Client: One glutamate stands out on this target, sitting among other acidic residues on a helix that faces my binder. The target is a DUF1844 domain-containing protein from Mesoaciditogaceae.

Target sequence: MMEEENKTDNSEEERSKIYLSPKELISLTFEIIEEKVWISMGLVSDTDGNLHRSKEDAKFLIDILLKMSEVMDQKFEKQEVLEIKNQLSNLQLNFVNQFKEQ

My starting design, a 74-residue minibinder: MTAREELKELRKQYVDLQKLVGFKIKQAEKLYKKNPKKHGEKLAMLLKGKEYIKNVYGALDDKVIKKVKKEEAQ

The predicted pose of the binder on its target:
């Protein structure tokens, strides 16, 4: 039987002493959600090897990212905000292209 | 849902999440090789995030394991 990575090997004593700042946590979360948008548009396979195309899921996740970016705009550096806006523009363009069915 | 089922779901979520973050890391590594100054901070954040997720799910796994022991001890 093939086991997945054993998470219980990561005992409390063996866990790294890493601090992820709130800004870094938000950036990580943004990237994770962005990948799920690509999956929901049917352009990338999910971790199960399957495509999970759903207009409603893609739209919902894009809306979440847009709301996140509004708040991030207030706290992030201008270069970071520009990069986030470019990512969102690419997602929105691909959303329209993928779901412009008649 | 039983605690045993919850444990299985948690471990599946962990594996799935780490695979997804791994894909973002591979993307970031490709960009880093082309332009280290531009992409180094994102790559570093993603690597740090991967380790952070491991720690978070390790703590959650500890909690669920306690539930499994309680339920199966009856």
């Amino acid at each position: 039987m093939m086991e997945e990575e054993n998470k219980t090997d990561n005992s409390e004593e063996e866990r790294s002493k890493i601090y992820l700042s709130p800004k870094e946590l938000i950036s990580l979360t943004f990237e994770i959600i962005e990948e799920k948008v690509w999956i929901s548009m049917g352009l990338v396979s999910d971790t199960d090897g399957n495509l999970h195309r759903s207009k409603e899921d893609a739209k919902f996740l894009i809306d979440i990212l847009l709301k996140m970016s509004e708040v991030m705009d207030q706290k992030f550096e201008k270069q970071e905000v520009l990069e986030i806006k470019n990512q969102l523009s690419n997602l929105q363009l691909n959303f329209v292209n993928q779901f412009k069915e008649q | 849902m039983t605690a045993r089922e919850e444990l299985k779901e948690l471990r599946k979520q962990y594996v799935d999440l780490q695979k997804l973050v791994g894909f973002k890391i591979k993307q970031a590594e490709k960009l880093y090789k082309k332009n280290p100054k531009k992409h180094g901070e994102k790559l570093a954040m993603l690597l740090k995030g991967k380790e952070y997720i491991k720690n978070v799910y390790g703590a959650l796994d500890d909690k669920v394991i306690k539930k499994v022991k309680k339920e199966e001890a009856q």

Consultant: That is target E35, with E31 and E34 nearby and a loop on either side of the site. Every structure and binding effect here is computed, and none is measured. Your starting design is the current lead until another is predicted to bind better.

Client: Does K48->M + Y52->I do anything to binding at all?

Consultant: Yes, it is predicted to weaken it greatly, and no reliable pose emerges. In the current lead, binder K48 forms a salt bridge with target E24 and a hydrogen bond to the backbone of target Y19, while binder Y52 rests on target L20. Methionine cannot replace the charge and isoleucine has less reach, so either could be responsible.

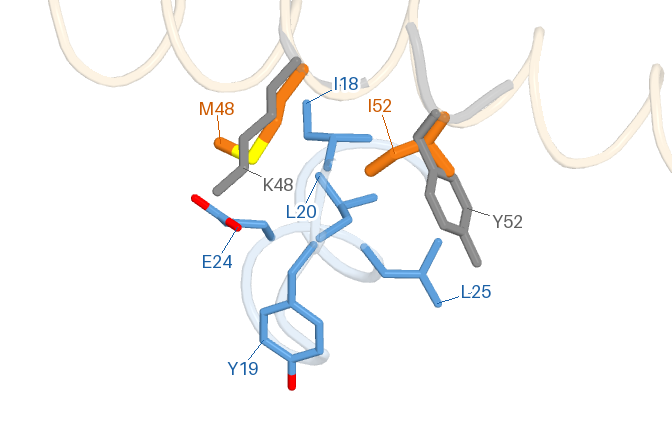
K48->M + Y52->I overlaid on the earlier pose near target Y19, L20 and E24, with old side chains gray, new ones orange and target residues blue. These views use one predicted model apiece and draw its polar contacts as dashes; some don't hold up in repeat predictions, and the text doesn't count them.

Client: True or false: the K24->Y + L46->R design binds less tightly than the current lead.

Consultant: True, far less tightly in the prediction, with the pose left uncertain. Binder K24 pairs with target E31, E34 and E35, and binder L46 lies against E31. Tyrosine removes a positive charge from that acidic cluster, which arginine at 46 apparently cannot make up for.

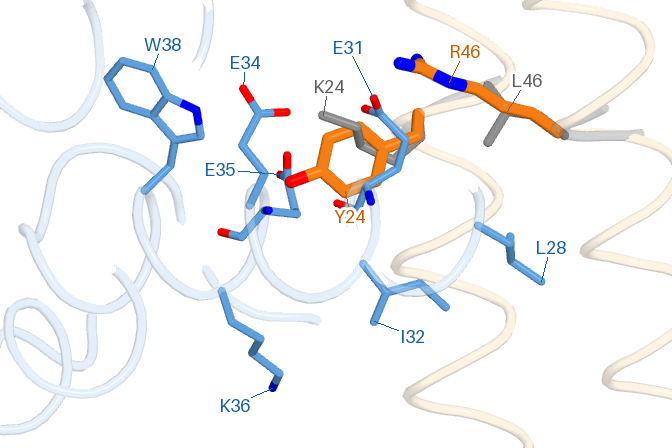
K24->Y + L46->R overlaid on the earlier pose near target E31, E34 and E35.

Client: Following F23->R + K24->R, how does the binder compare with the current lead?

Consultant: It is predicted to bind better and becomes the current lead. Binder F23 only leans on target E35, whereas R23 adds a salt bridge to it and hydrogen bonds to the backbone of target S45 and D46. Binder R24 keeps the lysine's salt bridges and also lies against target E34. Arginine's broad, charged tip seems suited to both acids and backbone oxygens.

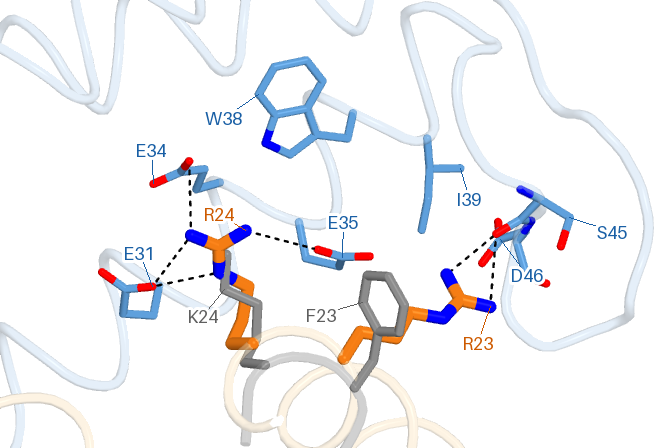
F23->R + K24->R with target E31, E34, E35, S45 and D46.

Client: Does E51->L + N55->D affect binding?

Consultant: Yes, it is predicted to strengthen it, so both changes join the current lead. Binder 51 still sits on target I18, now with a hydrophobic side chain to match. Binder N55 hydrogen-bonds to the backbone of target R15, while D55 bonds to that of I18 and lies against target K17. Either change, or both, may help hold this loop.

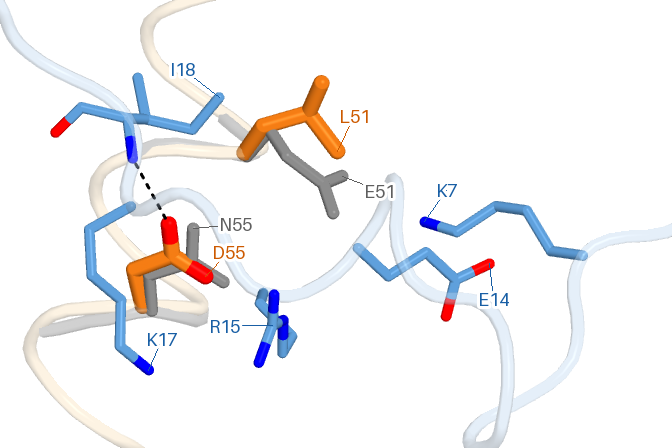
E51->L + N55->D with target R15, K17 and I18.

Client: True or false: L17->E + L51->I binds less tightly than the current lead.

Consultant: True, as modelled. Binder L17 nestles against target I32, but glutamate hardly reaches it. Binder I51 keeps the contact with target I18, although binder D55 slips off target K17. Placing a charge beside the hydrophobic I32 is a plausible cost.

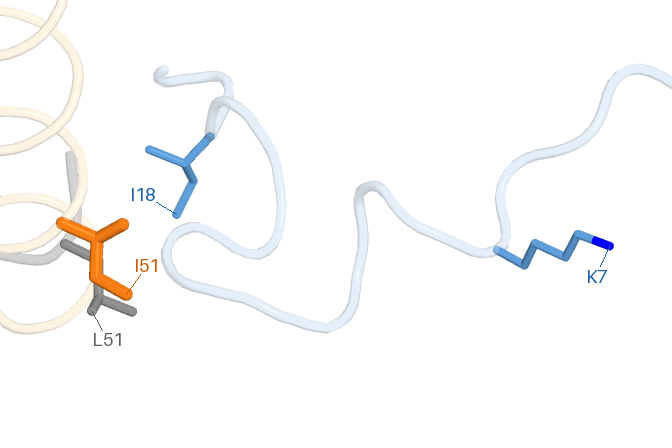
L51->I with target I18 and K7.

Client: How does the binder fare following R24->K + K42->L?

Consultant: Much worse than the current lead, by prediction. Lysine at 24 retains the salt bridges but no longer lies against target E34. Leucine at 42 still touches target E31, yet forfeits the lysine's salt bridges with E31 and E83 and its hydrogen bond to target Q87. That lost charge may matter considerably.

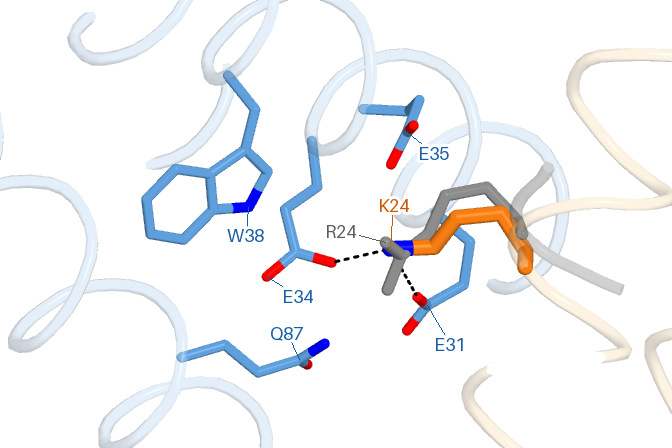
R24->K with target E31, E34 and E35.

Client: Does R23->K + K38->R make any difference?

Consultant: Yes, predicted binding weakens sharply. Binder K23 keeps the backbone bond to target S45 but loses the one to D46 and the salt bridge with target E35. Binder 38 only grazes the target with either side chain. I infer that lysine cannot span helix and loop as arginine does.

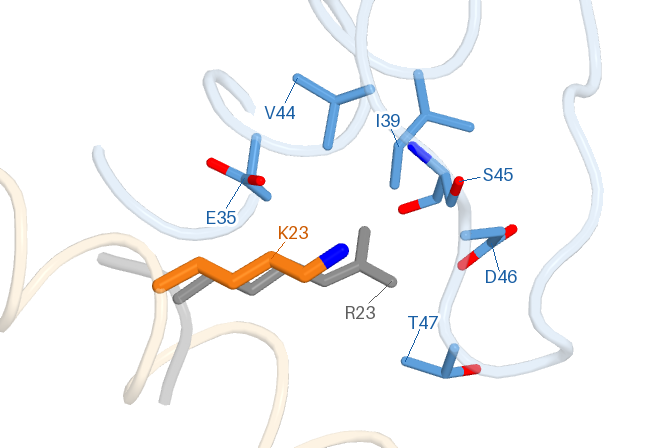
R23->K with target E35, S45 and D46.

Client: True or false: K19->I + L20->D binds less tightly than the current lead.

Consultant: True, and the predicted loss is large. Binder I19 still touches target T47 but lacks the lysine's hydrogen bond to its backbone. Binder L20 fits against target E35, K36 and T47. Aspartate there gains a salt bridge with K36, but sits close to target E35 and D46, which probably repel it.

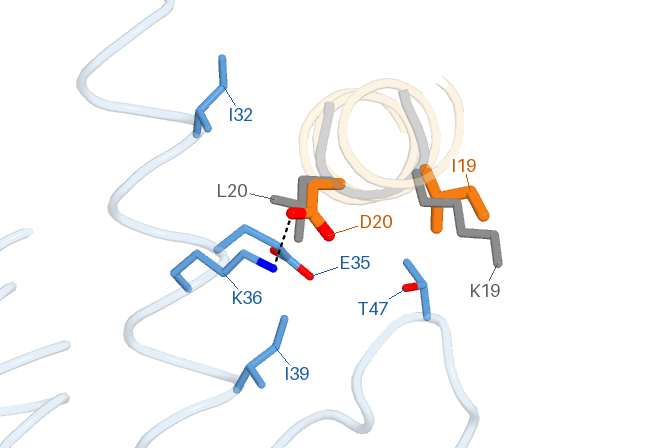
K19->I + L20->D with target E35, K36 and T47.

Client: Following L20->H + R23->A, how does it compare?

Consultant: It is predicted to bind far worse, and its placement is unreliable. Alanine cannot make binder R23's bonds to target E35, S45 and D46, and histidine puts a polar ring where leucine fits against target K36 and T47. Their separate effects are unknown.

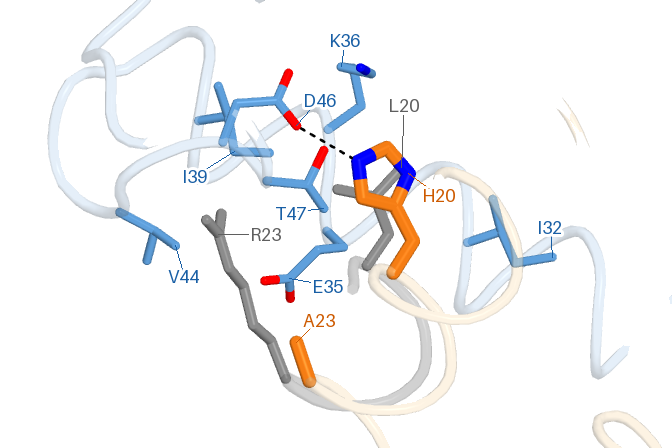
L20->H + R23->A with target E35, K36, D46 and T47.

Client: Does R23->K + G49->P alter binding?

Consultant: Yes, the prediction is much weaker binding, with no dependable pose. Binder 23 again loses the arginine that links target E35 to the loop. Binder G49 only brushes target L28, but it lies within the second helix, which proline is likely to distort.

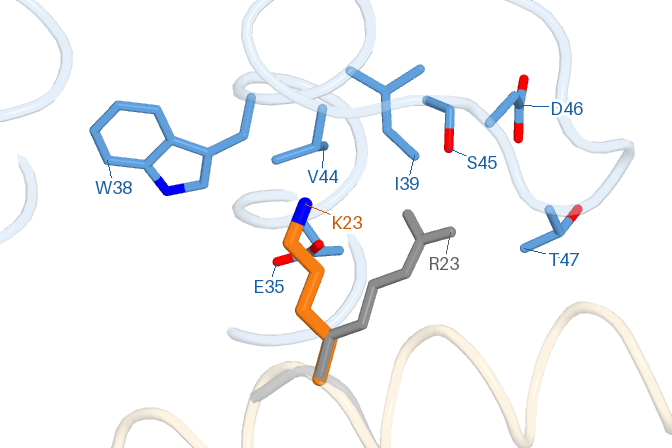
R23->K overlaid on the earlier pose near target E35, S45 and D46.

Client: True or false: K19->Y + L51->N binds less tightly than the current lead.

Consultant: True, according to the prediction. Binder Y19 spreads over target S45, D46 and T47, moving its backbone hydrogen bond from T47 to S45, while binder R23 loses its own bond to S45. Binder N51 scarcely meets target I18. Competition at one loop and lost hydrophobic cover at the other could both contribute.

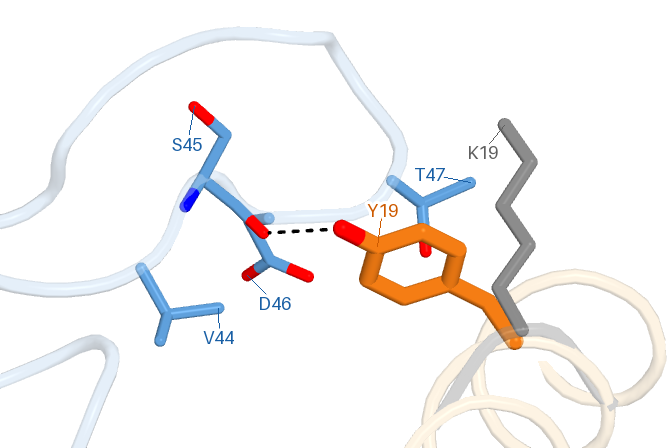
K19->Y with target S45, D46 and T47.

Client: Following Q27->K + A44->I, where does the binder stand?

Consultant: It is predicted to bind better, and this becomes the current lead. Binder Q27 has no lasting target contact, whereas K27 forms a salt bridge with target E35. Binder 44 makes no stable contact before or after. The added charge is the visible explanation, though an indirect effect of isoleucine remains possible.

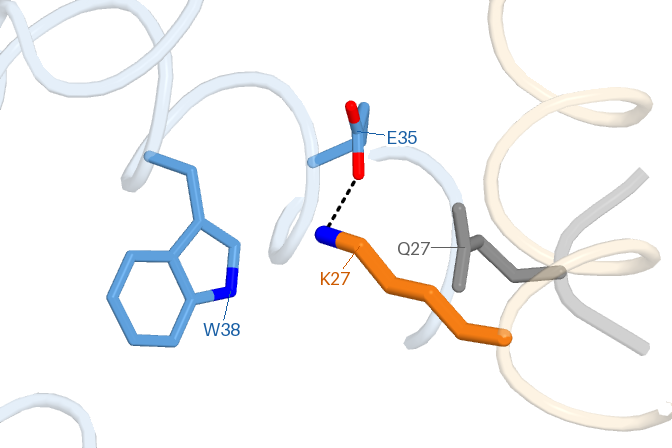
Q27->K with target E35 and W38.

Client: Does K19->Y + R24->E do anything to binding?

Consultant: Yes, it weakens predicted binding severely. Binder E24 faces target E31, E34 and E35 with their own charge, so repulsion presumably replaces the arginine's salt bridges. Binder Y19 again bonds to the backbone of target S45, and binder D16 and L20 lose their snug fit against target T47.

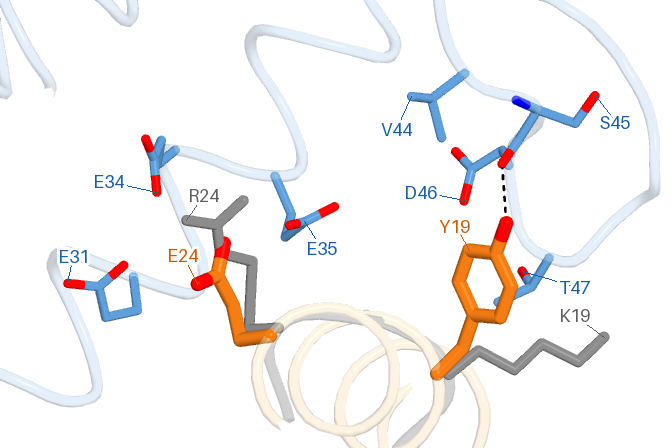
K19->Y + R24->E with target E31, E34, E35, S45 and T47.

Client: True or false: L10->F + G58->M binds less tightly than the current lead.

Consultant: True, in the model. Binder 10 has no persistent target contact either way. Replacing glycine at 58 brings only a glancing touch on target R15, and binder D55 loses its backbone bond to target I18. The added bulk may nudge that loop away.

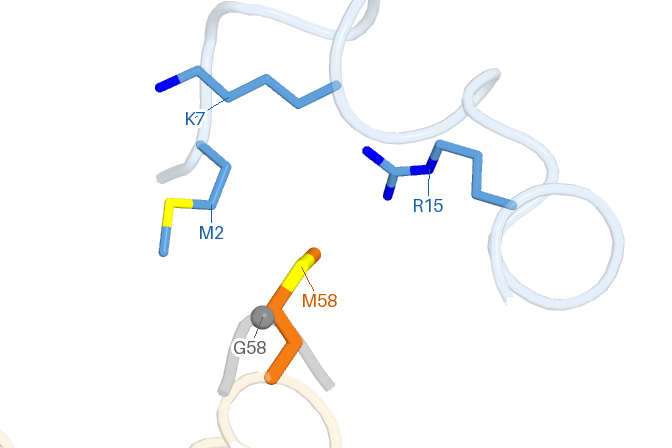
G58->M with target R15 and K7.

Client: How does it compare following R11->I + L20->M?

Consultant: It is predicted to bind worse. Binder 11 stays clear of the interface. Binder M20 keeps target E35 and reaches I39, but gives up the leucine's contacts with K36 and T47. Leucine's branched shape may fit better, though contacts gained elsewhere leave the explanation unclear.

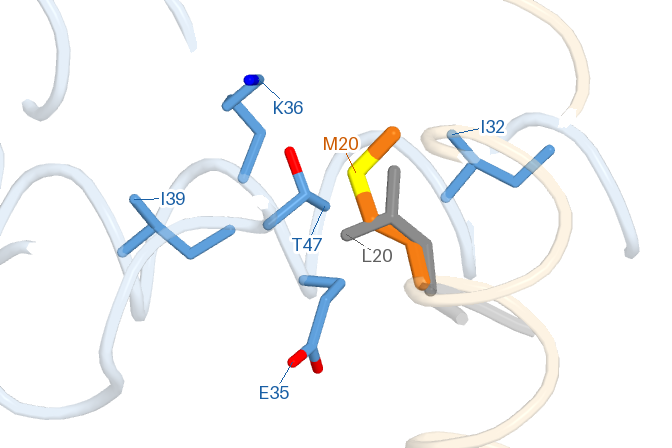
L20->M with target E35, K36, I39 and T47.

Client: Does D16->Y + L46->K have any effect?

Consultant: Yes, a large predicted weakening. Binder Y16 trades the aspartate's hydrogen bond to target T47 for bonds to target K36 and D46, and binder K46 adds a salt bridge with target E31. Meanwhile, binder K19 loses its bond to T47, and R24 fits less closely against E31. The newcomers may disturb their neighbors, but the contacts hardly explain so large a drop.

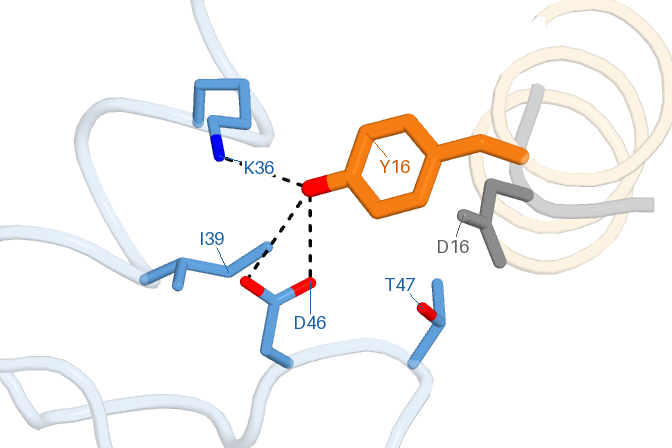
D16->Y with target K36, D46 and T47.

Client: True or false: R24->K + D55->N binds less tightly than the current lead.

Consultant: True, by a wide predicted margin. Binder K24 keeps the salt bridges but again stops lying against target E34. Binder N55 loses the backbone bond to target I18 and only skims the loop, and binder K42 loses its bond to target Q87. Both changes restore starting residues, and either may contribute.

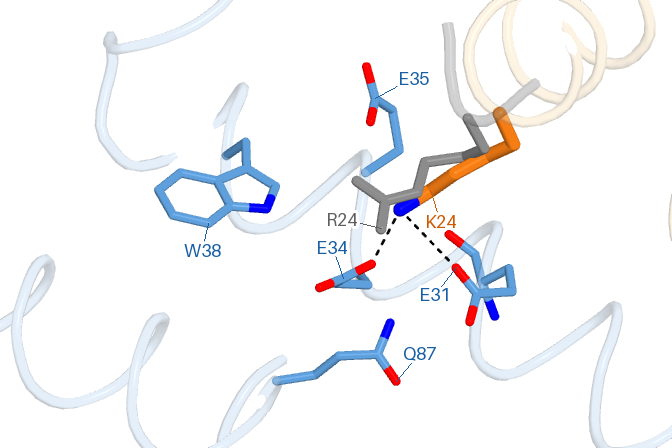
R24->K with target E31, E34, E35 and Q87.

Client: Following K48->V + Y52->A, how does the binder compare?

Consultant: Predicted binding is far worse, and no trustworthy pose appears. Valine cannot supply binder K48's links to target E24 and Y19, and alanine is too small to cover target I18 and L20 as binder Y52 does. This end of the interface probably loses its anchor.

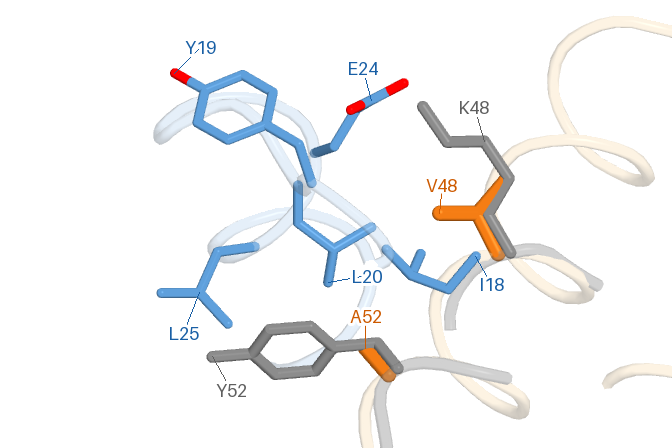
K48->V + Y52->A overlaid on the earlier pose near target I18, Y19, L20 and E24.

Client: Does Y52->L + G58->Q do anything to binding?

Consultant: Yes, it is predicted to weaken it greatly. Binder L52 keeps target L20 but lets go of I18. Binder Q58 just brushes target R15, and, as with methionine there, D55 loses its backbone bond to I18. Losing the ring and crowding the loop are both plausible causes.

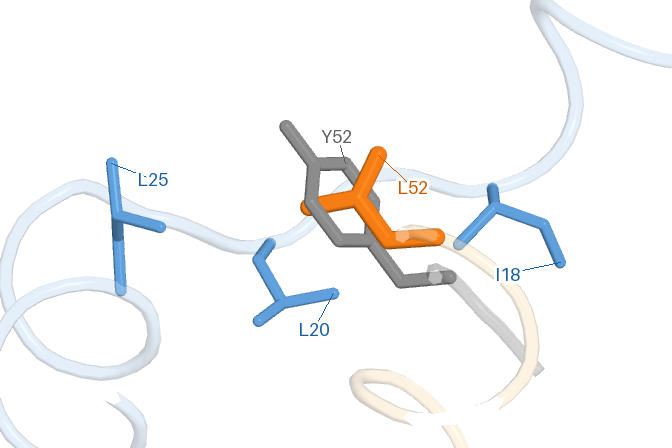
Y52->L with target I18, L20 and L25.

Client: Which design comes out best overall?

Consultant: The current lead, carrying F23->R + K24->R + Q27->K + A44->I + E51->L + N55->D. It is predicted to bind far better than the start, with a confidently modelled interface.

Its sequence: MTAREELKELRKQYVDLQKLVGRRIKKAEKLYKKNPKKHGEKLIMLLKGKLYIKDVYGALDDKVIKKVKKEEAQ

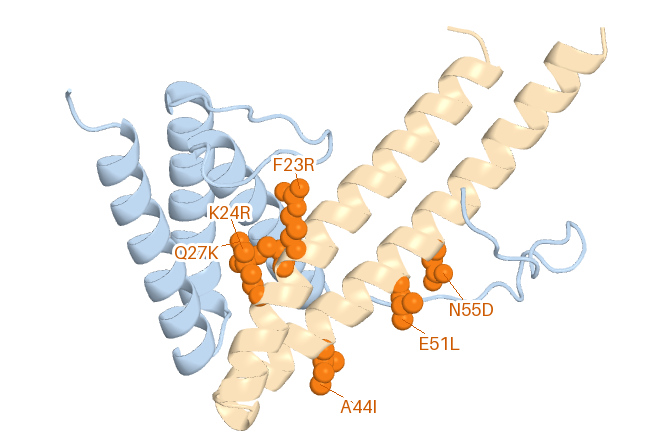
The whole final complex, with the target pale blue, the binder pale orange and side chains that differ from the start as orange spheres.

Client: So what does this target want from a binder?

Consultant: Every design pairs its changes, so single positions are judged by inference. The predictions favor positive charge facing target E31, E34 and E35: arginine at binder 23 and 24, and lysine at 27 and 42. Near target T47, they favor keeping binder D16, K19 and L20, with L17 against target I32.

Along the target loop from R15 to L20, they favor binder K48 reaching target E24 and the Y19 backbone, hydrophobic L51 and aromatic Y52 covering I18 and L20, D55 bonding to the backbone, and glycine at 58. They disfavor acids at binder 17, 20 and 24, lysine in place of either arginine, proline within the second helix, and bulky side chains that gain contacts at their neighbors' expense.